The target is the All9031 protein from Nostoc.

Target sequence: MKQNQKLFLTIKRRVDSSEGQLLKYLKTEPFDLGTLPEIVMLTLKQHWSPFAMSADGVDGEQLRQRAIWAIEQLEAQAALIRAVFLEPAVVKTQTIANQGQAQQTNGFSDNGFLPQTSSRNHNSSN

Starting binder: ESFSSSSSSSSEKERQLKQLGKNVDKVLKPAIKRLKKLKKSGGDDDEIYQGPLKRIKMIIKLFQILFQKILNSQ

The two are predicted to dock like this:
Amino acid sequence: MKQNQKLFLTIKRRVDSSEGQLLKYLKTEPFDLGTLPEIVMLTLKQHWSPFAMSADGVDGEQLRQRAIWAIEQLEAQAALIRAVFLEPAVVKTQTIANQGQAQQTNGFSDNGFLPQTSSRNHNSSN
Amino acid sequence: ESFSSSSSSSSEKERQLKQLGKNVDKVLKPAIKRLKKLKKSGGDDDEIYQGPLKRIKMIIKLFQILFQKILNSQ
């Protein structure tokens, strides 16, 4: 009979802190992905389970497969974050560049940081 | 001339939707492939499937929201 059949993890953060706001968000169960404890445990497993298994004496193919699983989960999460926030369908860089051009003043040198757009449109030097 | 300027806003929305679709494929197809690979391994550990399944659900719901935002952005 294991003495540690239940362990407690208590995390307390002020609601107005960045970590408190993250916990508040996760308590809404976004995307219907599960309860806050379930998501926390999944996150801990993805980052730490190979190391915990190794410290417990697990070795060989079982440890290797857990490490592969963890790597694939972390890589998939990174790819998702990149696809949503770093490679969005809307190009943010053009919005910044067009801010210099978007005044549509007969404007001139204020947008000199946009060399790629200037050559394409300015062959008509009228 | 007005003809060319009016087509730019409609073409841009269509372009954004196409690009978003390609981004969905870049994320969803590998997630499905990983899940199929885990099923072939026949593992008894039910928890190895929960992460990949939750990720696929998140991808679908998240990109549905993003598609809707582009459609509503005019």

Every structure and outcome below comes from prediction, and no affinity has been measured.

The first variant combines Gln19→Asp and Met58→Ile in the binder, and its predicted affinity is much lower. Gln19, on helix 1, rests against target Ala89, while Met58, on helix 2, fits among target Phe31, Leu33 and Leu80. The variant cannot be placed reliably on the target. A β-branched isoleucine may fit that hydrophobic patch poorly, though either substitution could be responsible. The starting binder remains the working design.

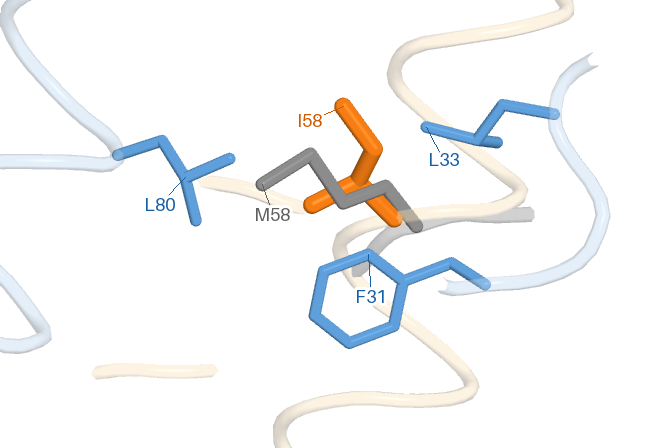
Met58→Ile overlaid on the earlier pose, with the old side chain gray, the new one orange, and target Phe31, Leu33 and Leu80 blue. Here and below, any dashes link polar atoms that lie close in one sampled model; some don't hold up in repeat predictions, and the text doesn't count them.

Asp45→Asn with Ile48→Val is predicted to be tolerated. Binder loop position 45 has no lasting contact in either form. Position 48 hydrogen-bonds to target Trp69 through its backbone, which valine can do too. Neither substitution is kept.

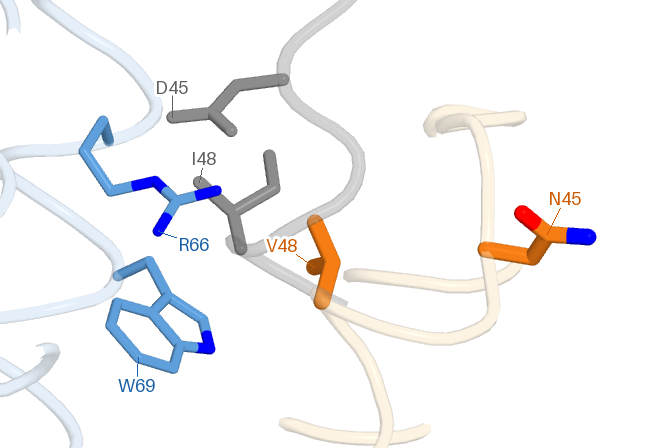
Ile48→Val and Asp45→Asn near target Arg66 and Trp69.

With Gln16→Asn and Glu47→Tyr, the binder is less likely to bind, by the model. Gln16 only grazes the target, but Glu47 forms a salt bridge with target Lys45. Losing that charge is the likelier cause, although the variant's placement is too uncertain to confirm it.

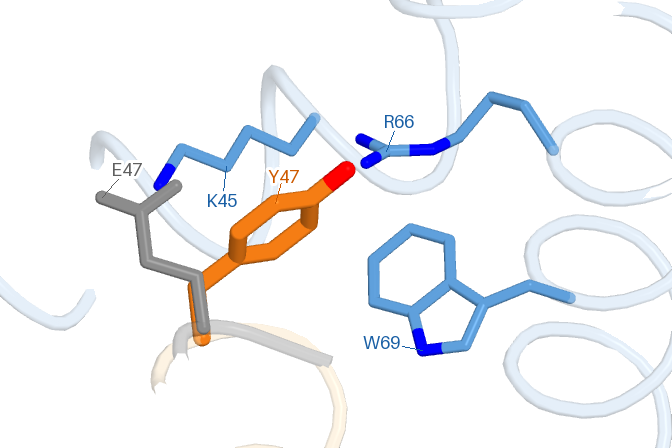
Glu47→Tyr overlaid on the earlier pose, beside target Lys45, Arg66 and Trp69.

Pairing Asn23→Ile with Met58→Leu lowers predicted affinity. The binder's Asn23 hydrogen-bonds to the backbone of target Glu87, which an isoleucine side chain cannot do, while leucine keeps position 58 hydrophobic. No dependable bound structure emerges, and the two effects cannot be separated.

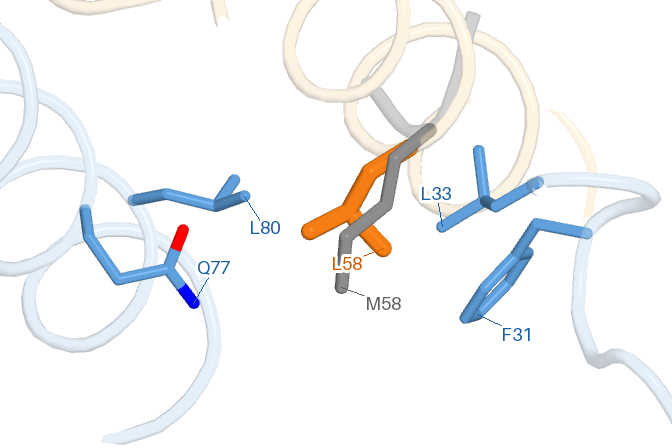
Met58→Leu overlaid on the earlier pose, among target Phe31, Leu33, Gln77 and Leu80.

Arg34→Asn, Lys37→Arg and Ile48→Met together are predicted to be advantageous. Asn34 lies against target Glu72, as Arg34 does. Where Lys37 scarcely reaches that glutamate, Arg37 forms a salt bridge with it, hydrogen-bonds to target Gln65 and leans on target Ile68. Met48 keeps the backbone hydrogen bond and adds packing against target Arg66 and Trp69. Longer reach at both positions plausibly helps, and this becomes the working design.

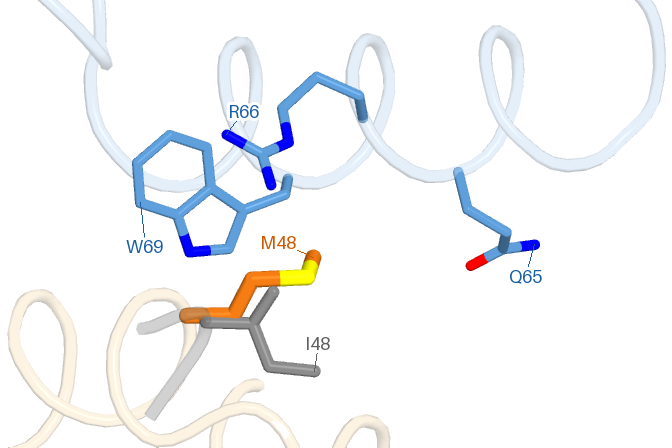
Ile48→Met beside target Gln65, Arg66 and Trp69.

For Asn23→His plus Lys26→Glu, predicted affinity is much lower. Binder position 23 trades its current contact with target Ala83 for one with target Glu87, and position 26 loses its faint touch on that glutamate. Replacing a positive charge with a negative one near an acidic residue is probably unfavorable, though the bulkier histidine may contribute.

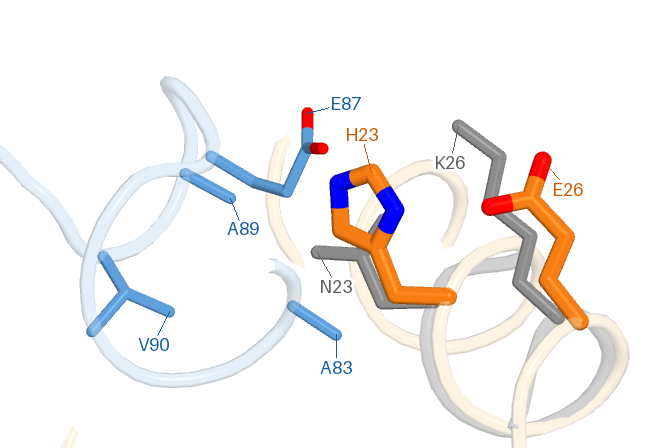
Asn23→His and Lys26→Glu near target Ala83, Glu87 and Ala89.

Ser6→Gly, Lys26→Arg and Pro52→Tyr give higher predicted affinity. Binder position 6 stays out of the interface, but Arg26 forms a salt bridge with target Glu87. Tyr52 retains proline's contact with target Gln73, and also packs against target Trp69 and hydrogen-bonds to target Glu72. Removing a proline may steady helix 2 as well. The gains apparently outweigh losses elsewhere, including the hydrogen bond from binder Arg37 to target Gln65, and all three substitutions are carried forward.

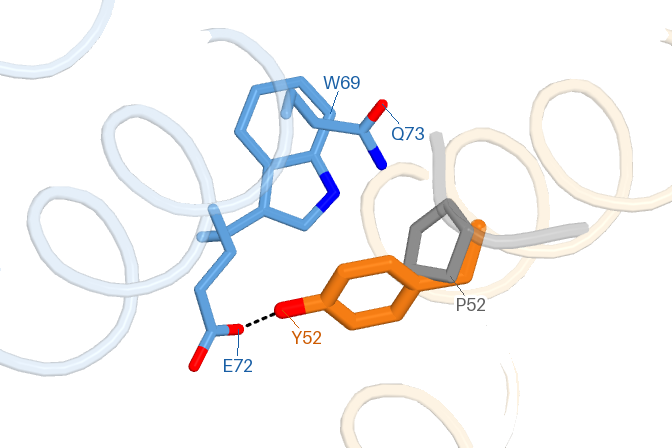
Pro52→Tyr by target Trp69, Glu72 and Gln73, with the old binder overlaid on the new pose.

The variant with Gln16→Trp, Met48→Glu and Gly51→Gln is far less likely to bind, by the model. It has no reliable placement, so only the old contacts offer clues. Met48 lies across target Gln65, Arg66 and Trp69, packing that a charged glutamate may not reproduce. Gly51 comes close enough for a backbone hydrogen bond to target Gln73, perhaps leaving little room for a side chain.

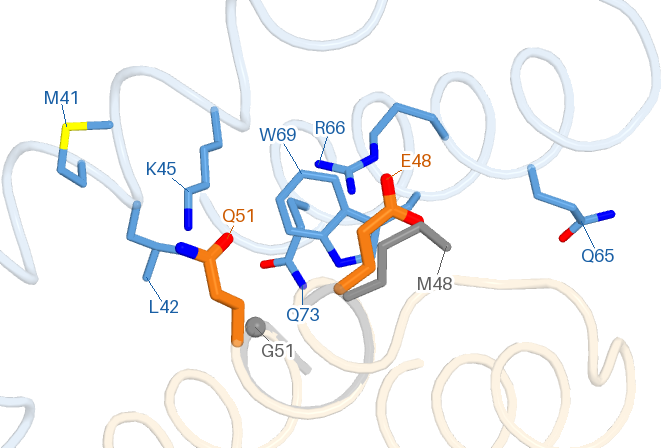
Met48→Glu and Gly51→Gln overlaid on the earlier pose, near target Arg66, Trp69 and Gln73.

Combining Glu47→Asp with Met58→Leu raises predicted affinity. Asp47 keeps the salt bridges to target Lys45 and Arg66, and Leu58 keeps the packing against target Phe31, Leu33 and Leu80, so the contacts do not explain the gain. Both join the working design. Since leucine is acceptable here, Asn23→Ile becomes the stronger suspect in the earlier pairing.

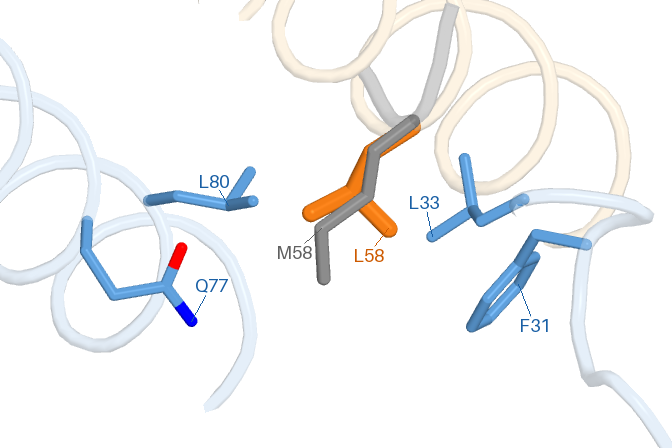
Met58→Leu among target Phe31, Leu33, Gln77 and Leu80.

Asp47→Leu, Leu58→Ile and Ile59→Glu are predicted to be severely damaging. The bound arrangement becomes uncertain, and each substitution has a plausible cost. Leu47 cannot form the salt bridges to target Lys45 and Arg66, Ile58 again brings β-branching to the hydrophobic patch, and Glu59 puts a charge where isoleucine covers target Leu80.

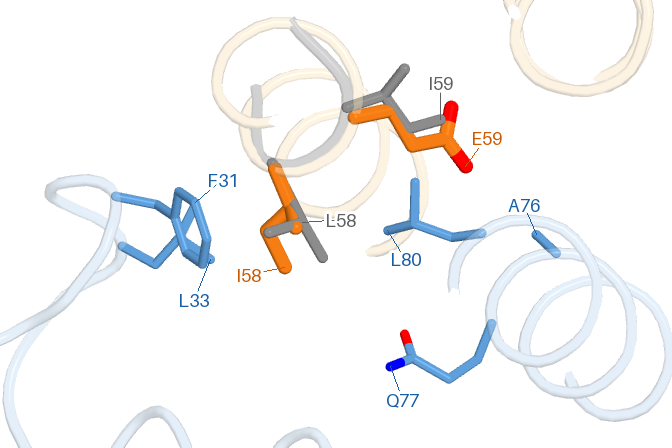
Leu58→Ile and Ile59→Glu near target Phe31, Leu33 and Leu80.

Predicted affinity is essentially unchanged by Val24→Lys, Asp44→Asn and Arg55→Gln. Binder positions 24 and 44 have little or no contact. Gln55 still meets target Ala76 and hydrogen-bonds to target Gln77, but loses arginine's hydrogen bonds to target Gln73, and the binder shifts. Arg55 thus seems more replaceable than its contacts suggest. The working design stays as it is.

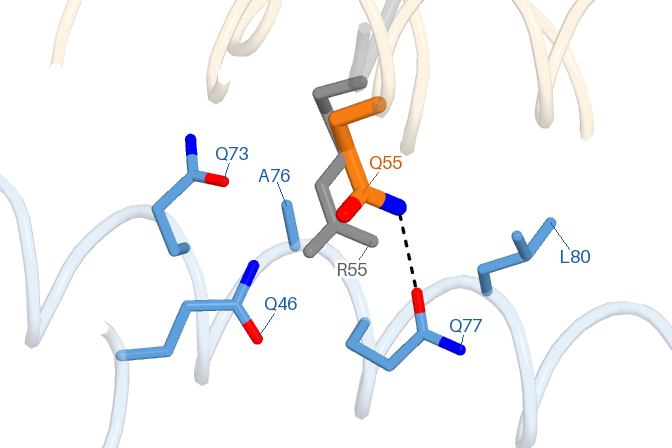
Arg55→Gln facing target Gln73, Ala76 and Gln77.

Together, Asn23→Asp, Asn34→Ser and Leu58→Met make binding less likely, by the model. Asp23 still touches target Ala83 but brings a negative charge near target Glu87. Ser34 hydrogen-bonds to target Glu72, Met58 keeps leucine's partners, and binder Tyr52 loses contact with target Gln73. Charge repulsion is a reasonable explanation, possibly compounded by the return to methionine.

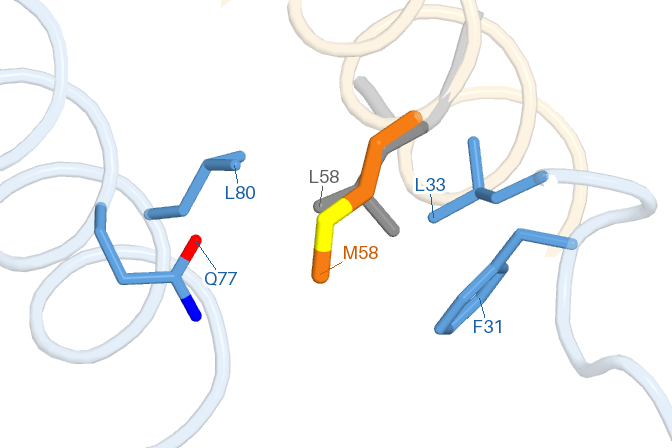
Leu58→Met among target Phe31, Leu33, Gln77 and Leu80.

Leu53→Lys and Ile65→Arg are predicted to be tolerated. Binder position 53 does not engage the target, and Arg65 preserves isoleucine's contact with target Phe31, presumably through the nonpolar stretch of its side chain. Neither is adopted.

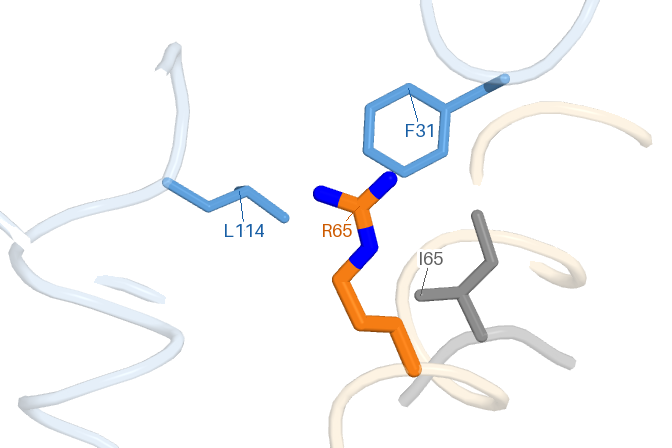
Ile65→Arg with target Phe31 and Leu114.

With Leu58→Tyr, Lys61→Pro and Gln74→Phe, predicted affinity is far lower. Tyr58 stays on the hydrophobic patch and even hydrogen-bonds to target Gln77, Pro61 still touches target Phe31, and position 74 remains free. However, the binder shifts, and its Arg37 loses the salt bridge to target Glu72. A bulky ring at 58 or a proline within helix 2 could each distort the fit.

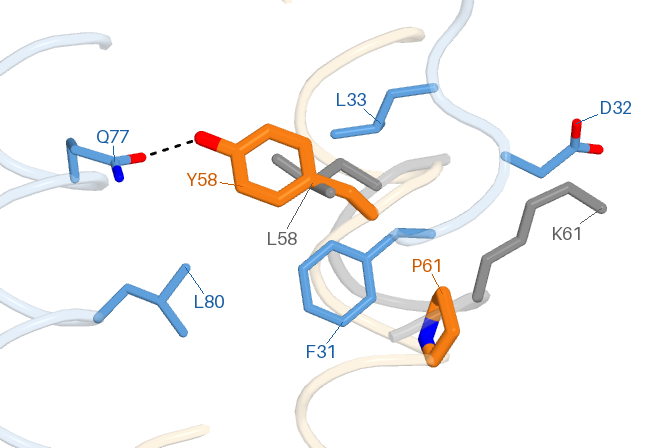
Leu58→Tyr and Lys61→Pro near target Phe31, Leu33, Gln77 and Leu80.

Phe3→Pro plus Asn72→Asp leaves predicted affinity about level. Both sit near the binder's ends, without sustained target contact before or after, and neither is kept.

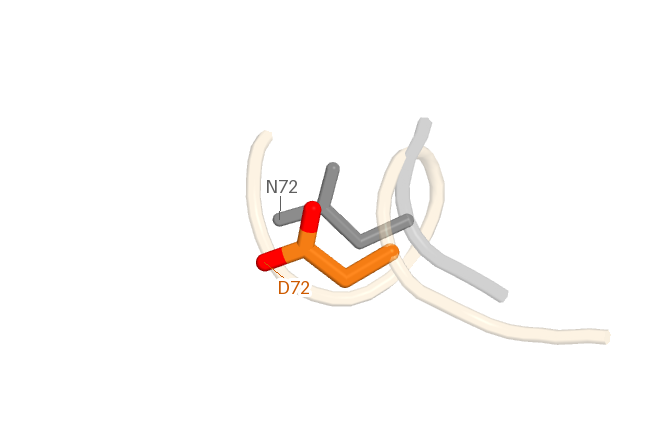
Asn72→Asp, with no target residue close enough to draw.

The combination of Gln19→Glu, Ile59→Thr and Leu62→Val is predicted to be strongly damaging. Glu19 places a like charge near target Glu87, and binder Arg26 loses its salt bridge there. Thr59 hardly reaches target Leu80, while Val62 keeps target Phe31 and Leu80 but lets go of Val84. Both repulsion and thinner hydrophobic packing probably contribute.

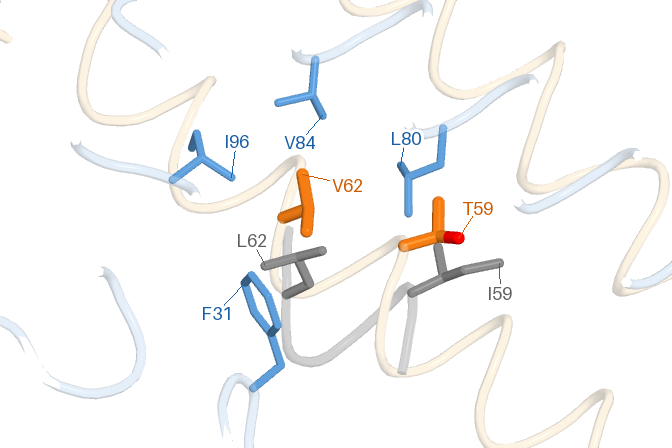
Leu62→Val and Ile59→Thr near target Phe31, Leu80 and Val84.

A variant carrying Gln16→Leu and Ser73→Asn is about as likely to bind as the working design, by the model. Leu16 turns a glancing contact into packing against target Ala89 and Lys92, and Asn73 newly meets target Ile96, while binder Asn23 leaves target Ala83. These peripheral contacts seem to bring no net benefit, and the substitutions are dropped.

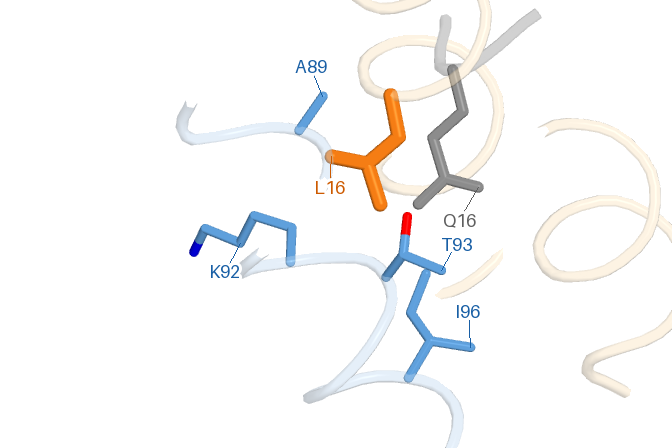
Gln16→Leu near target Ala89, Lys92 and Ile96.

The best design overall carries Ser6→Gly, Lys26→Arg, Arg34→Asn, Lys37→Arg, Glu47→Asp, Ile48→Met, Pro52→Tyr and Met58→Leu. Its predicted affinity is much higher than the starting binder's, and its interface is modelled with confidence.

Final binder: ESFSSGSSSSSEKERQLKQLGKNVDRVLKPAIKNLKRLKKSGGDDDDMYQGYLKRIKLIIKLFQILFQKILNSQ

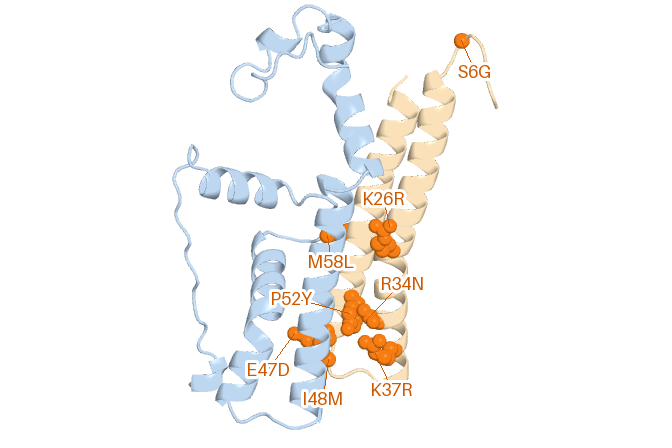
The final complex, with the target pale blue, the binder pale orange and side chains that differ from the start as orange spheres.

Against this target, the predictions favor a helix that covers target Phe31, Leu33, Leu80 and Val84 with aliphatic side chains, here binder Leu58, Ile59 and Leu62. Around target Trp69, they favor a long nonpolar residue at binder position 48, glycine at 51 and a hydrogen-bonding aromatic at 52. They also favor complementary charges: an acid at binder position 47 for target Lys45 and Arg66, and arginines at 26 and 37 for target Glu87 and Glu72. Binder position 55 accepts arginine or glutamine as a partner for target Gln77.

Because the substitutions come in groups, single-position lessons are inferences. The most consistent is to keep acidic residues out of binder positions 19, 23 and 26, near target Glu87. The predictions also disfavor variants with isoleucine or tyrosine at 58, polar or smaller residues at 59 and 62, no charge at 47, glutamate at 48, or proline at 61.